# Shaping a minibinder for an ArsR-type protein

The target is an HTH arsR-type domain-containing protein, a member of a family of helix-turn-helix DNA-binding regulators. Its binding site is mostly helical and joins a stretch near the start of the chain with another near the end.

Target sequence: MSVKEGPTEISQDDIIILAETFRLLGDASRLRILMFCMRGPRPVGDICEALDLSQSLVSHHLRLLRSARLVKSERQAKQVLYEIADTHVSHVLSDMAKHIAEEQCG

The starting minibinder, 82 residues long: SSRYITRREIRELLEEQAYNPETRFLAGAFVYMVVKLAKKNPEYREIAEFALEQLEEIAREAGLEKYFRPFIEKSRRLLEEQ

Structure prediction before any mutation:
């Protein structure tokens, strides 16, 4: 049982990880792809059509987003669906986007 | 070494994102998330206050006070709850 205090070490790792995540999202096309995936599971073709982006560009960004664990993929029948992976970050992003849209409306 | 983020790097991230309309939202969201971390982990309070101060300065410099006001107010409210 030694000392059962909560984490006695609060590293900057959490802030570093957050900053790296936000740098990754600081590409307009990549951010648009992530935001689209927040609306639910999407195949690559839907993303390409909705955002008017090439399949090679969308696939490239999805690989980066998946490697950063911001999206996940699931094979369903004959296609792969992509959707948001981490609900905490996506929750905050979704809440802030909705709030800003309401403030800017009018 | 590479696992450490400086105050300068935080300022640069916020500035880069805020001056691009397509990523501007991220600057506000980043500060809010750092403040949320500080609510859970008091050792982050100093860096969260710095990030919020930088966002306020950038907003003023870029003429974006109205845009960033909801982010700043929400973040400040959270800090004051501690």
């Amino acid at each position: 049982m030694s000392v059962k205090e909560g984490p006695t070490e609060i590293s900057q790792d959490d802030i570093i990880i957050l900053a790296e995540t936000f740098r990754l999202l600081g590409d307009a096309s990549r951010l648009r792809i992530l935001m689209f995936c927040m609306r639910g599971p999407r195949p690559v073709g839907d993303i390409c059509e909705a955002l008017d982006l090439s399949q090679s560009l969308v696939s490239h960004h999805l690989r980066l987003l998946r490697s950063a664990r911001l999206v996940k993929s699931e094979r369903q029948a004959k296609q792969v669906l992509y959707e948001i992976a981490d609900t905490h970050v996506s929750h905050v992003l979704s809440d802030m986007a909705k709030h800003i849209a309401e403030e800017q409306c009018g | 070494s590479s696992r450490y983020i400086t105050r300068r790097e935080i300022r640069e991230l916020l500035e880069e994102q805020a001056y691009n309309p397509e990523t501007r939202f991220l600057a506000g969201a980043f500060v809010y998330m750092v403040v949320k971390l500080a609510k859970k982990n008091p050792e982050y309070r100093e860096i969260a206050e710095f990030a919020l101060e930088q966002l306020e300065e950038i907003a003023r410099e870029a003429g974006l006070e109205k845009y960033f006001r909801p982010f700043i107010e929400k973040s400040r409210r959270l800090l004051e709850e501690q």

All structures and binding effects here are predicted by computation, and none is measured. Each round makes one or more mutations in the reference, the best binder so far.

## Helix 2 and its neighbors

What does F25V/M33H do, given that binder F25 touches target L93, M96 and A97, and binder M33 touches target L18, F22, V89 and V92?

This helix 2 pair scores below the starting design and is dropped. V25 keeps only target M96, and H33 only target L18. Lost hydrophobic packing is the likely cause, though either mutation could be responsible.

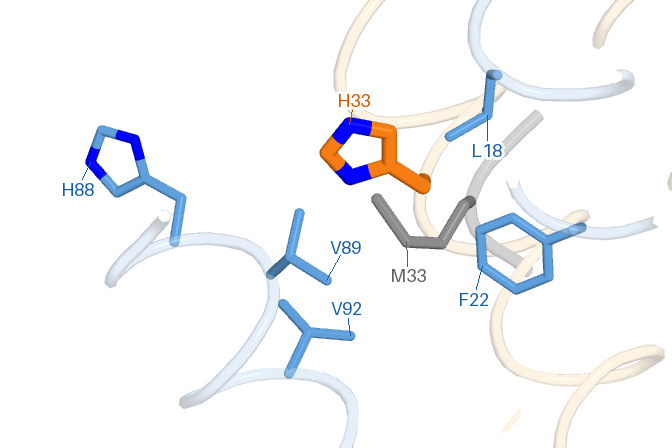
M33H near target L18, F22, V89 and V92, with the old side chain gray, the new one orange and target residues blue. Only one of the repeated predictions is pictured each time, with dashes for its possible hydrogen bonds; only those that persist from model to model count as bonds in the text.

How does F25K fare on its own, at the position facing target L93, M96 and A97?

Computed binding goes down sharply. The lysine touches only target I100, and its charge is probably a poor match for the nonpolar patch that the ring covers.

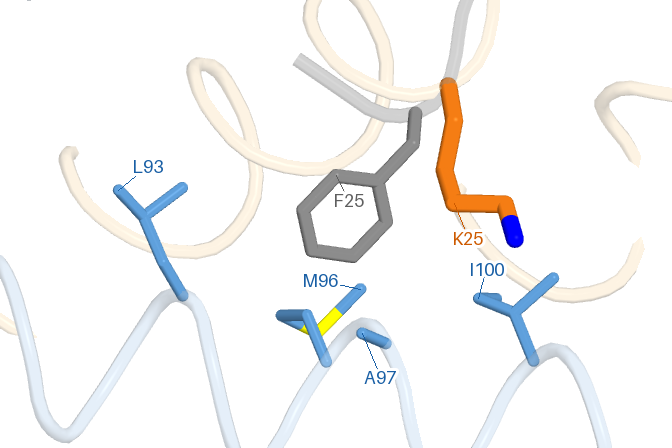
F25K with target L93, M96, A97 and I100.

Binder I5, in a loop, touches target I16, while Y44 in helix 3 lies against target I10, S11, Q12, D14 and I15, hydrogen bonding to D14 and the S11 backbone. What follows from I5V/Y44F?

The pair is predicted to be harmful. V5 has no stable contact, and F44 retains only target I15. Phenylalanine lacks tyrosine's hydroxyl, and the missing hydrogen bonds may account for part of the loss.

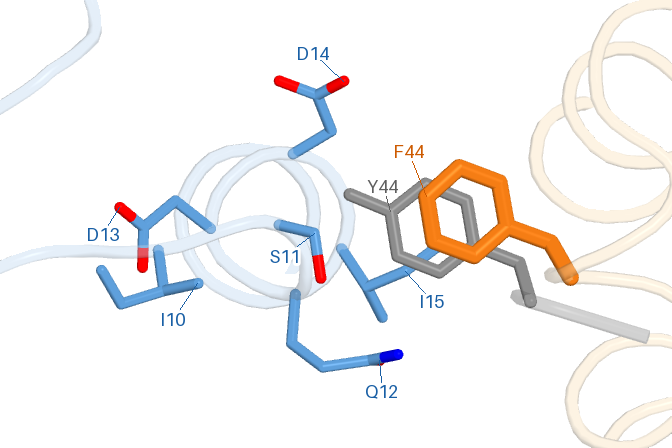
Y44F beside the target stretch from I10 to I15.

What about Q17L in helix 1, where the glutamine hydrogen bonds to the backbone of target F22?

It scores above the starting design and becomes the reference. Leucine gives up the hydrogen bond and rests against target F22, which suggests that nonpolar contact suits this spot.

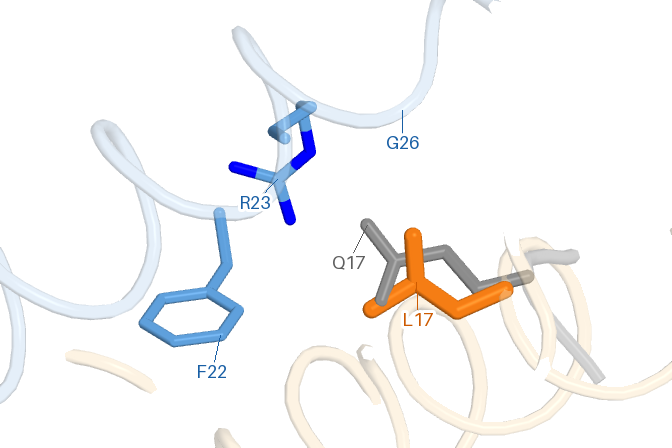
Q17L with target F22, R23 and G26.

Binder F30 in helix 2 sits against target L18, A19 and F22. What happens with F30W?

The mutation is predicted to diminish binding greatly. Tryptophan keeps those partners and adds target I15, but binder I5 and Y44 lose their packing against target I16 and D14, respectively. The larger ring may nudge its surroundings out of place.

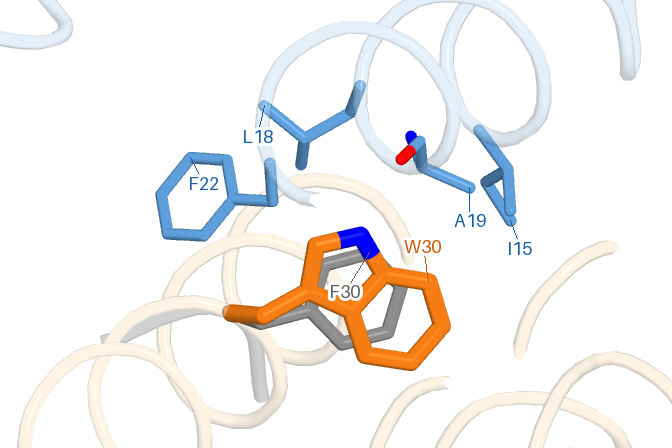
F30W with target I15, L18, A19 and F22.

How does M33F compare, when the methionine now meets target L18, F22, H88, V89 and V92?

It scores below the reference. The ring trades target H88 for L93 and keeps the rest, so the contacts offer little explanation. A rigid, bulky side chain may simply fit less comfortably.

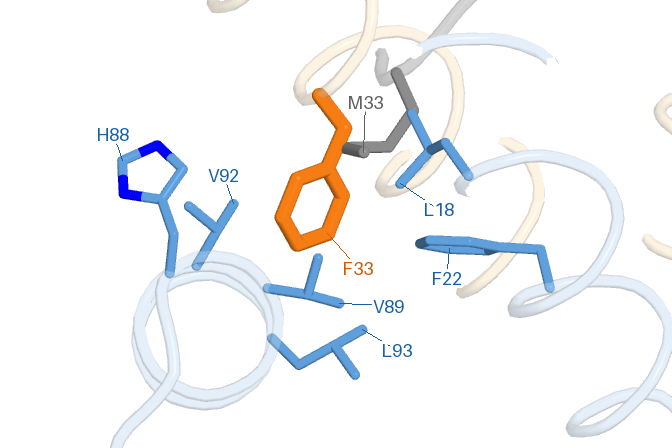
M33F among target L18, F22, H88, V89, V92 and L93.

Binder K40, further along helix 2, has no lasting contact with the target. What does K40N do?

Computed binding is essentially unchanged, and the mutation is not kept. The asparagine also stays clear of the target, which probably explains the result despite some contact shifts elsewhere.

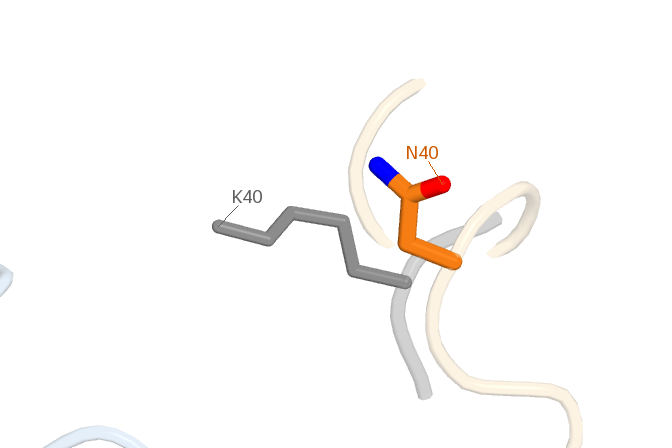
K40N, with no target residue near enough to draw.

What comes of E16D/M33A, where E16 in helix 1 has no stable partner and M33 touches target L18, F22, H88, V89 and V92?

The pair is predicted to boost binding, and both mutations join Q17L in the reference. D16 forms a salt bridge with target R23, while A33 still reaches target L18, F22 and V92. Binder K36 also gains a salt bridge to target D95, and the backbone of binder P70 a hydrogen bond to target H99. The shorter acid may align better and the alanine may let the helix settle, but this round cannot separate their effects.

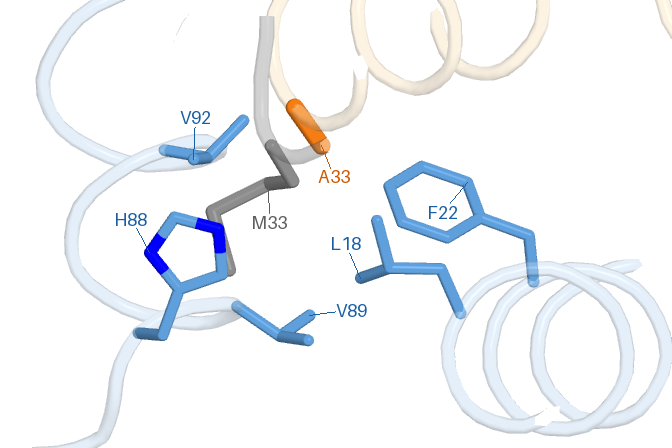
M33A with target L18, F22, H88, V89 and V92.

## The first loop and helices 1, 2 and 4

Binder I5 now touches target I15 and I16, and L17 only grazes target F22 and G26. Where does I5V/L17F land?

It is predicted to be harmless but no improvement, so the reference stays. V5 loses its contacts while F17 leans on target F22. The effects may cancel, or both may be small.

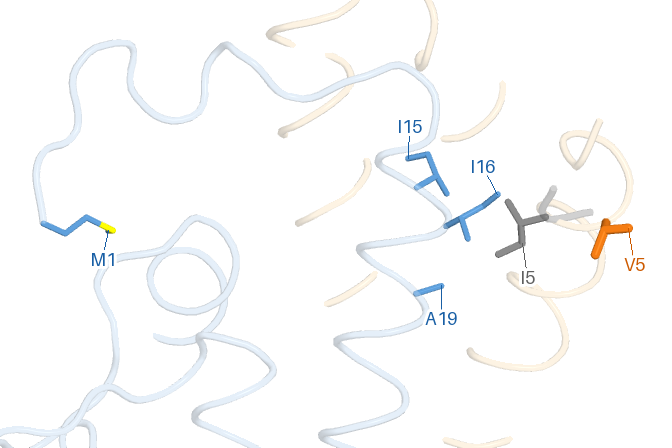
I5V with target M1, I15, I16 and A19.

What is the effect of F25L, with the phenylalanine currently against target M35, M96 and A97?

Computed binding goes down. Leucine leaves these residues for target I100, and binder P70 loses its hydrogen bond to target H99. Hydrophobicity alone seems insufficient here, and the ring's reach and flat shape probably matter.

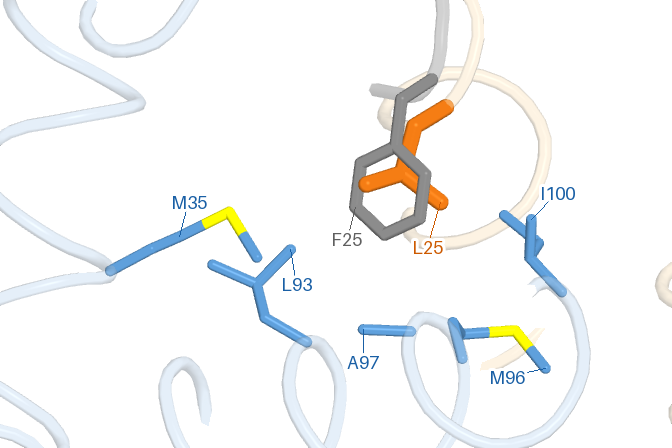
F25L with target M35, L93, M96, A97 and I100.

Binder L26 in helix 2 nestles among target F22, L25 and L31. How does L26Y turn out?

It scores far below the reference. The binder can no longer be placed reliably, so there are no new contacts to interpret. Tyrosine is plausibly too large for the space.

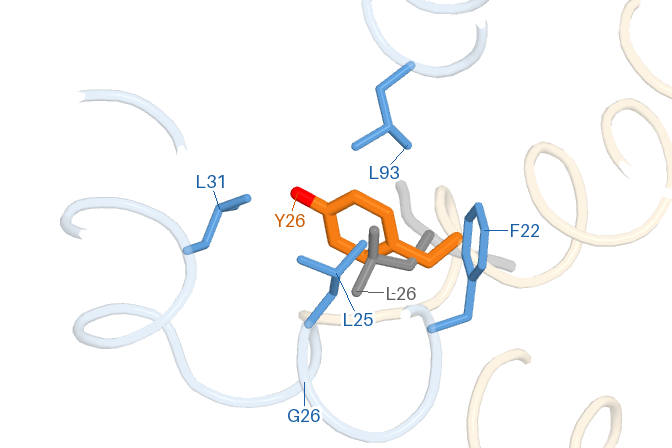
L26Y with target F22, L25, G26, L31 and L93.

And L13I/K74E, where L13 in helix 1 touches target A19 and R23, and K74 in helix 4 touches target M96 and H99?

Together they are predicted to diminish binding. Both new residues keep the same partners, but binder D16 loses its salt bridge to target R23. Isoleucine's branching may disturb that pairing, although the charge reversal could also contribute.

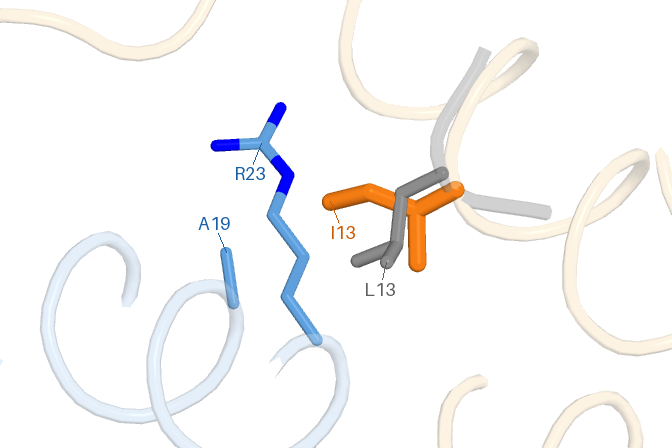
L13I beside target A19 and R23.

Binder E12 in helix 1 just brushes target R23, while A33 meets target L18, F22 and V92. What does E12K/A33Y bring?

This pair is predicted to be harmful. K12 finds no steady partner, Y33 gains target H88 and V89 but loses F22, and the bridge from binder D16 to target R23 disappears. Crowding by tyrosine and repulsion between lysine and arginine are both plausible causes.

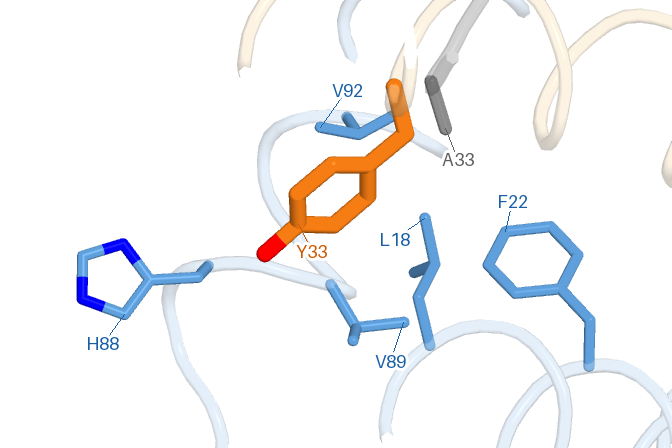
A33Y among target L18, F22, H88, V89 and V92.

## Helix 2 and the loop leading into it

What happens when F30S replaces the ring lying on target L18, A19 and F22?

Computed binding goes down steeply, and no trustworthy bound arrangement emerges. Small, polar serine presumably leaves this hydrophobic surface uncovered.

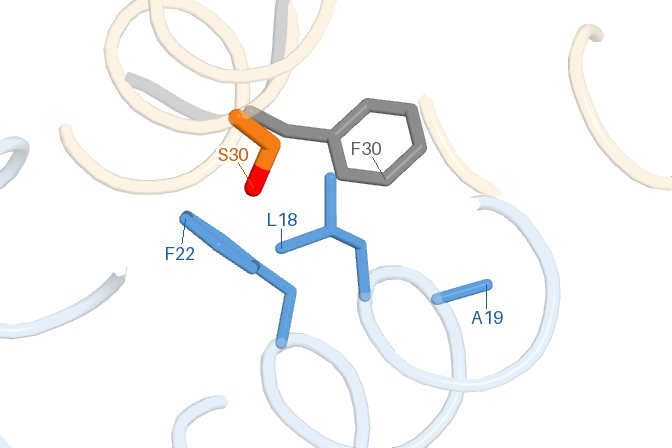
F30S overlaid on the earlier design's pose, with target L18, A19 and F22.

How does F30I do in place of the same ring, opposite target L18, A19 and F22?

It too scores far below the reference, with the binder's position uncertain. Since larger, smaller and branched replacements all fare poorly, the site appears to select for phenylalanine's particular shape.

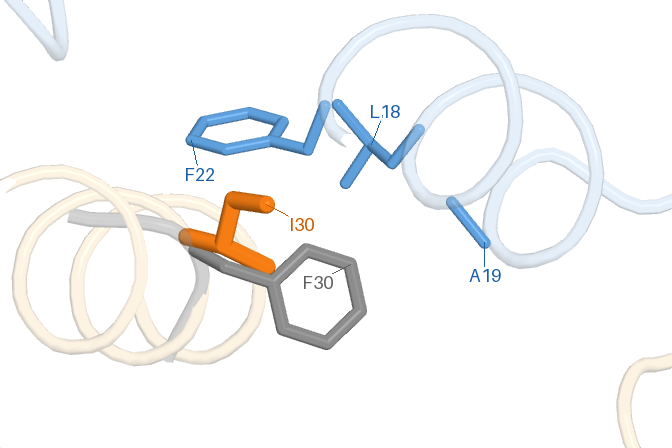
F30I overlaid on the earlier design's pose, with target L18, A19 and F22.

Binder T23, in the loop before helix 2, touches target G26. What does T23V change?

Computed binding goes up, and the mutation enters the reference. Valine keeps target G26 and adds D27 and L31. Elsewhere, target D95 exchanges its salt bridge with binder K36 for a hydrogen bond with binder Y32. Swapping a hydroxyl for a methyl probably suits the nonpolar target L31 while adding little bulk.

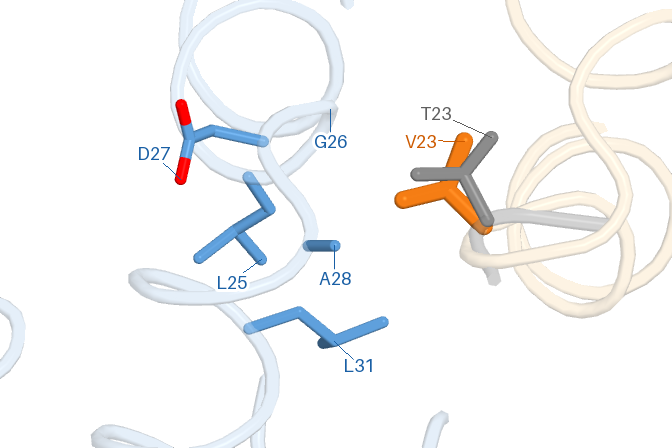
T23V with target L25, G26, D27, A28 and L31.

What about L26F, at the leucine bordered by target F22, L25 and L31?

It is predicted to be very harmful, and the complex cannot be modelled with confidence. Because tyrosine behaves likewise, the aromatic ring's bulk is a likelier problem than the hydroxyl.

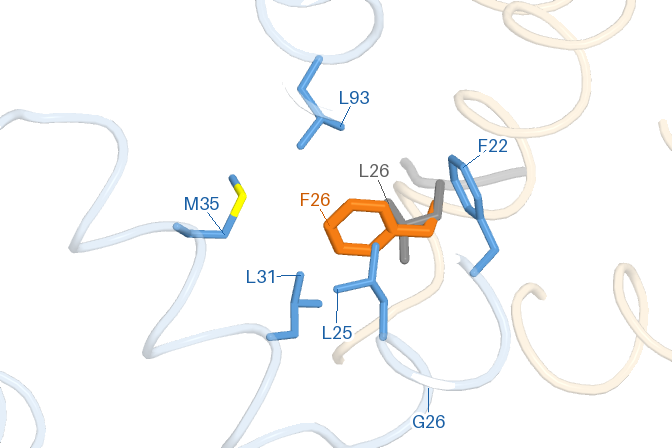
L26F with target F22, L25, G26, L31, M35 and L93.

With binder E12 skimming target R23, and A33 against target L18, F22 and V92, how does E12Y/A33E perform?

The pair scores far below the reference. Y12 makes no lasting contact, E33 loses target F22, and binder D16 again parts from target R23. Burying a charge among hydrophobic residues is a likely cost, though A33E is not tested alone.

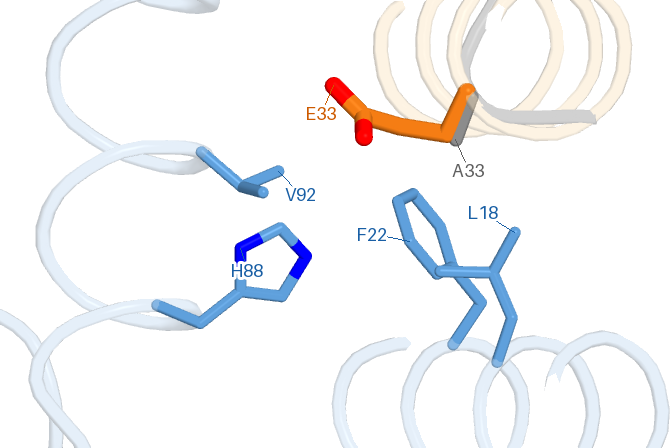
A33E with target L18, F22, H88 and V92, the old binder overlaid on the new pose.

## The whole interface

The best design carries E16D/Q17L/T23V/M33A. It scores far above the start, and its interface is predicted with confidence.

Its sequence: SSRYITRREIRELLEDLAYNPEVRFLAGAFVYAVVKLAKKNPEYREIAEFALEQLEEIAREAGLEKYFRPFIEKSRRLLEEQ

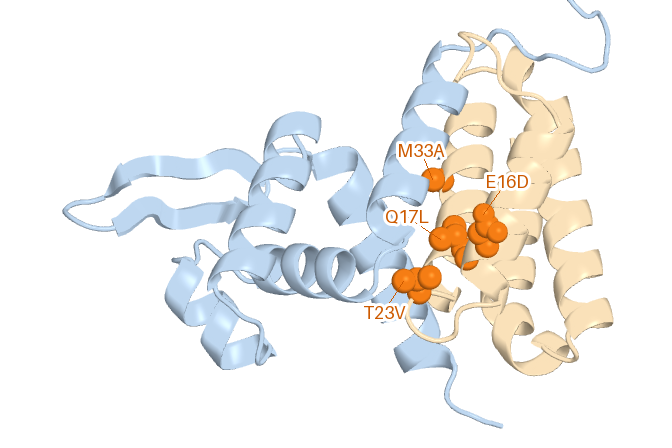
The final complex, with the target pale blue, the binder pale orange and the side chains that differ from the start as orange spheres.

The predictions favor a closely fitted hydrophobic face on binder helix 2: phenylalanine at 25 against target L93, M96 and A97, leucine at 26 against target F22, L25 and L31, and phenylalanine at 30 against target L18, A19 and F22. Around this core they favor nonpolar side chains at binder positions 17 and 23. Paired mutations give less direct support for a small residue at 33, an aspartate at 16 to meet target R23, and tyrosine at 44.

They disfavor aromatic rings at binder positions 26 and 33, charges within the hydrophobic face, and every tested replacement of binder F25 or F30. Across this site, a side chain's shape appears to matter more than how many target residues it reaches.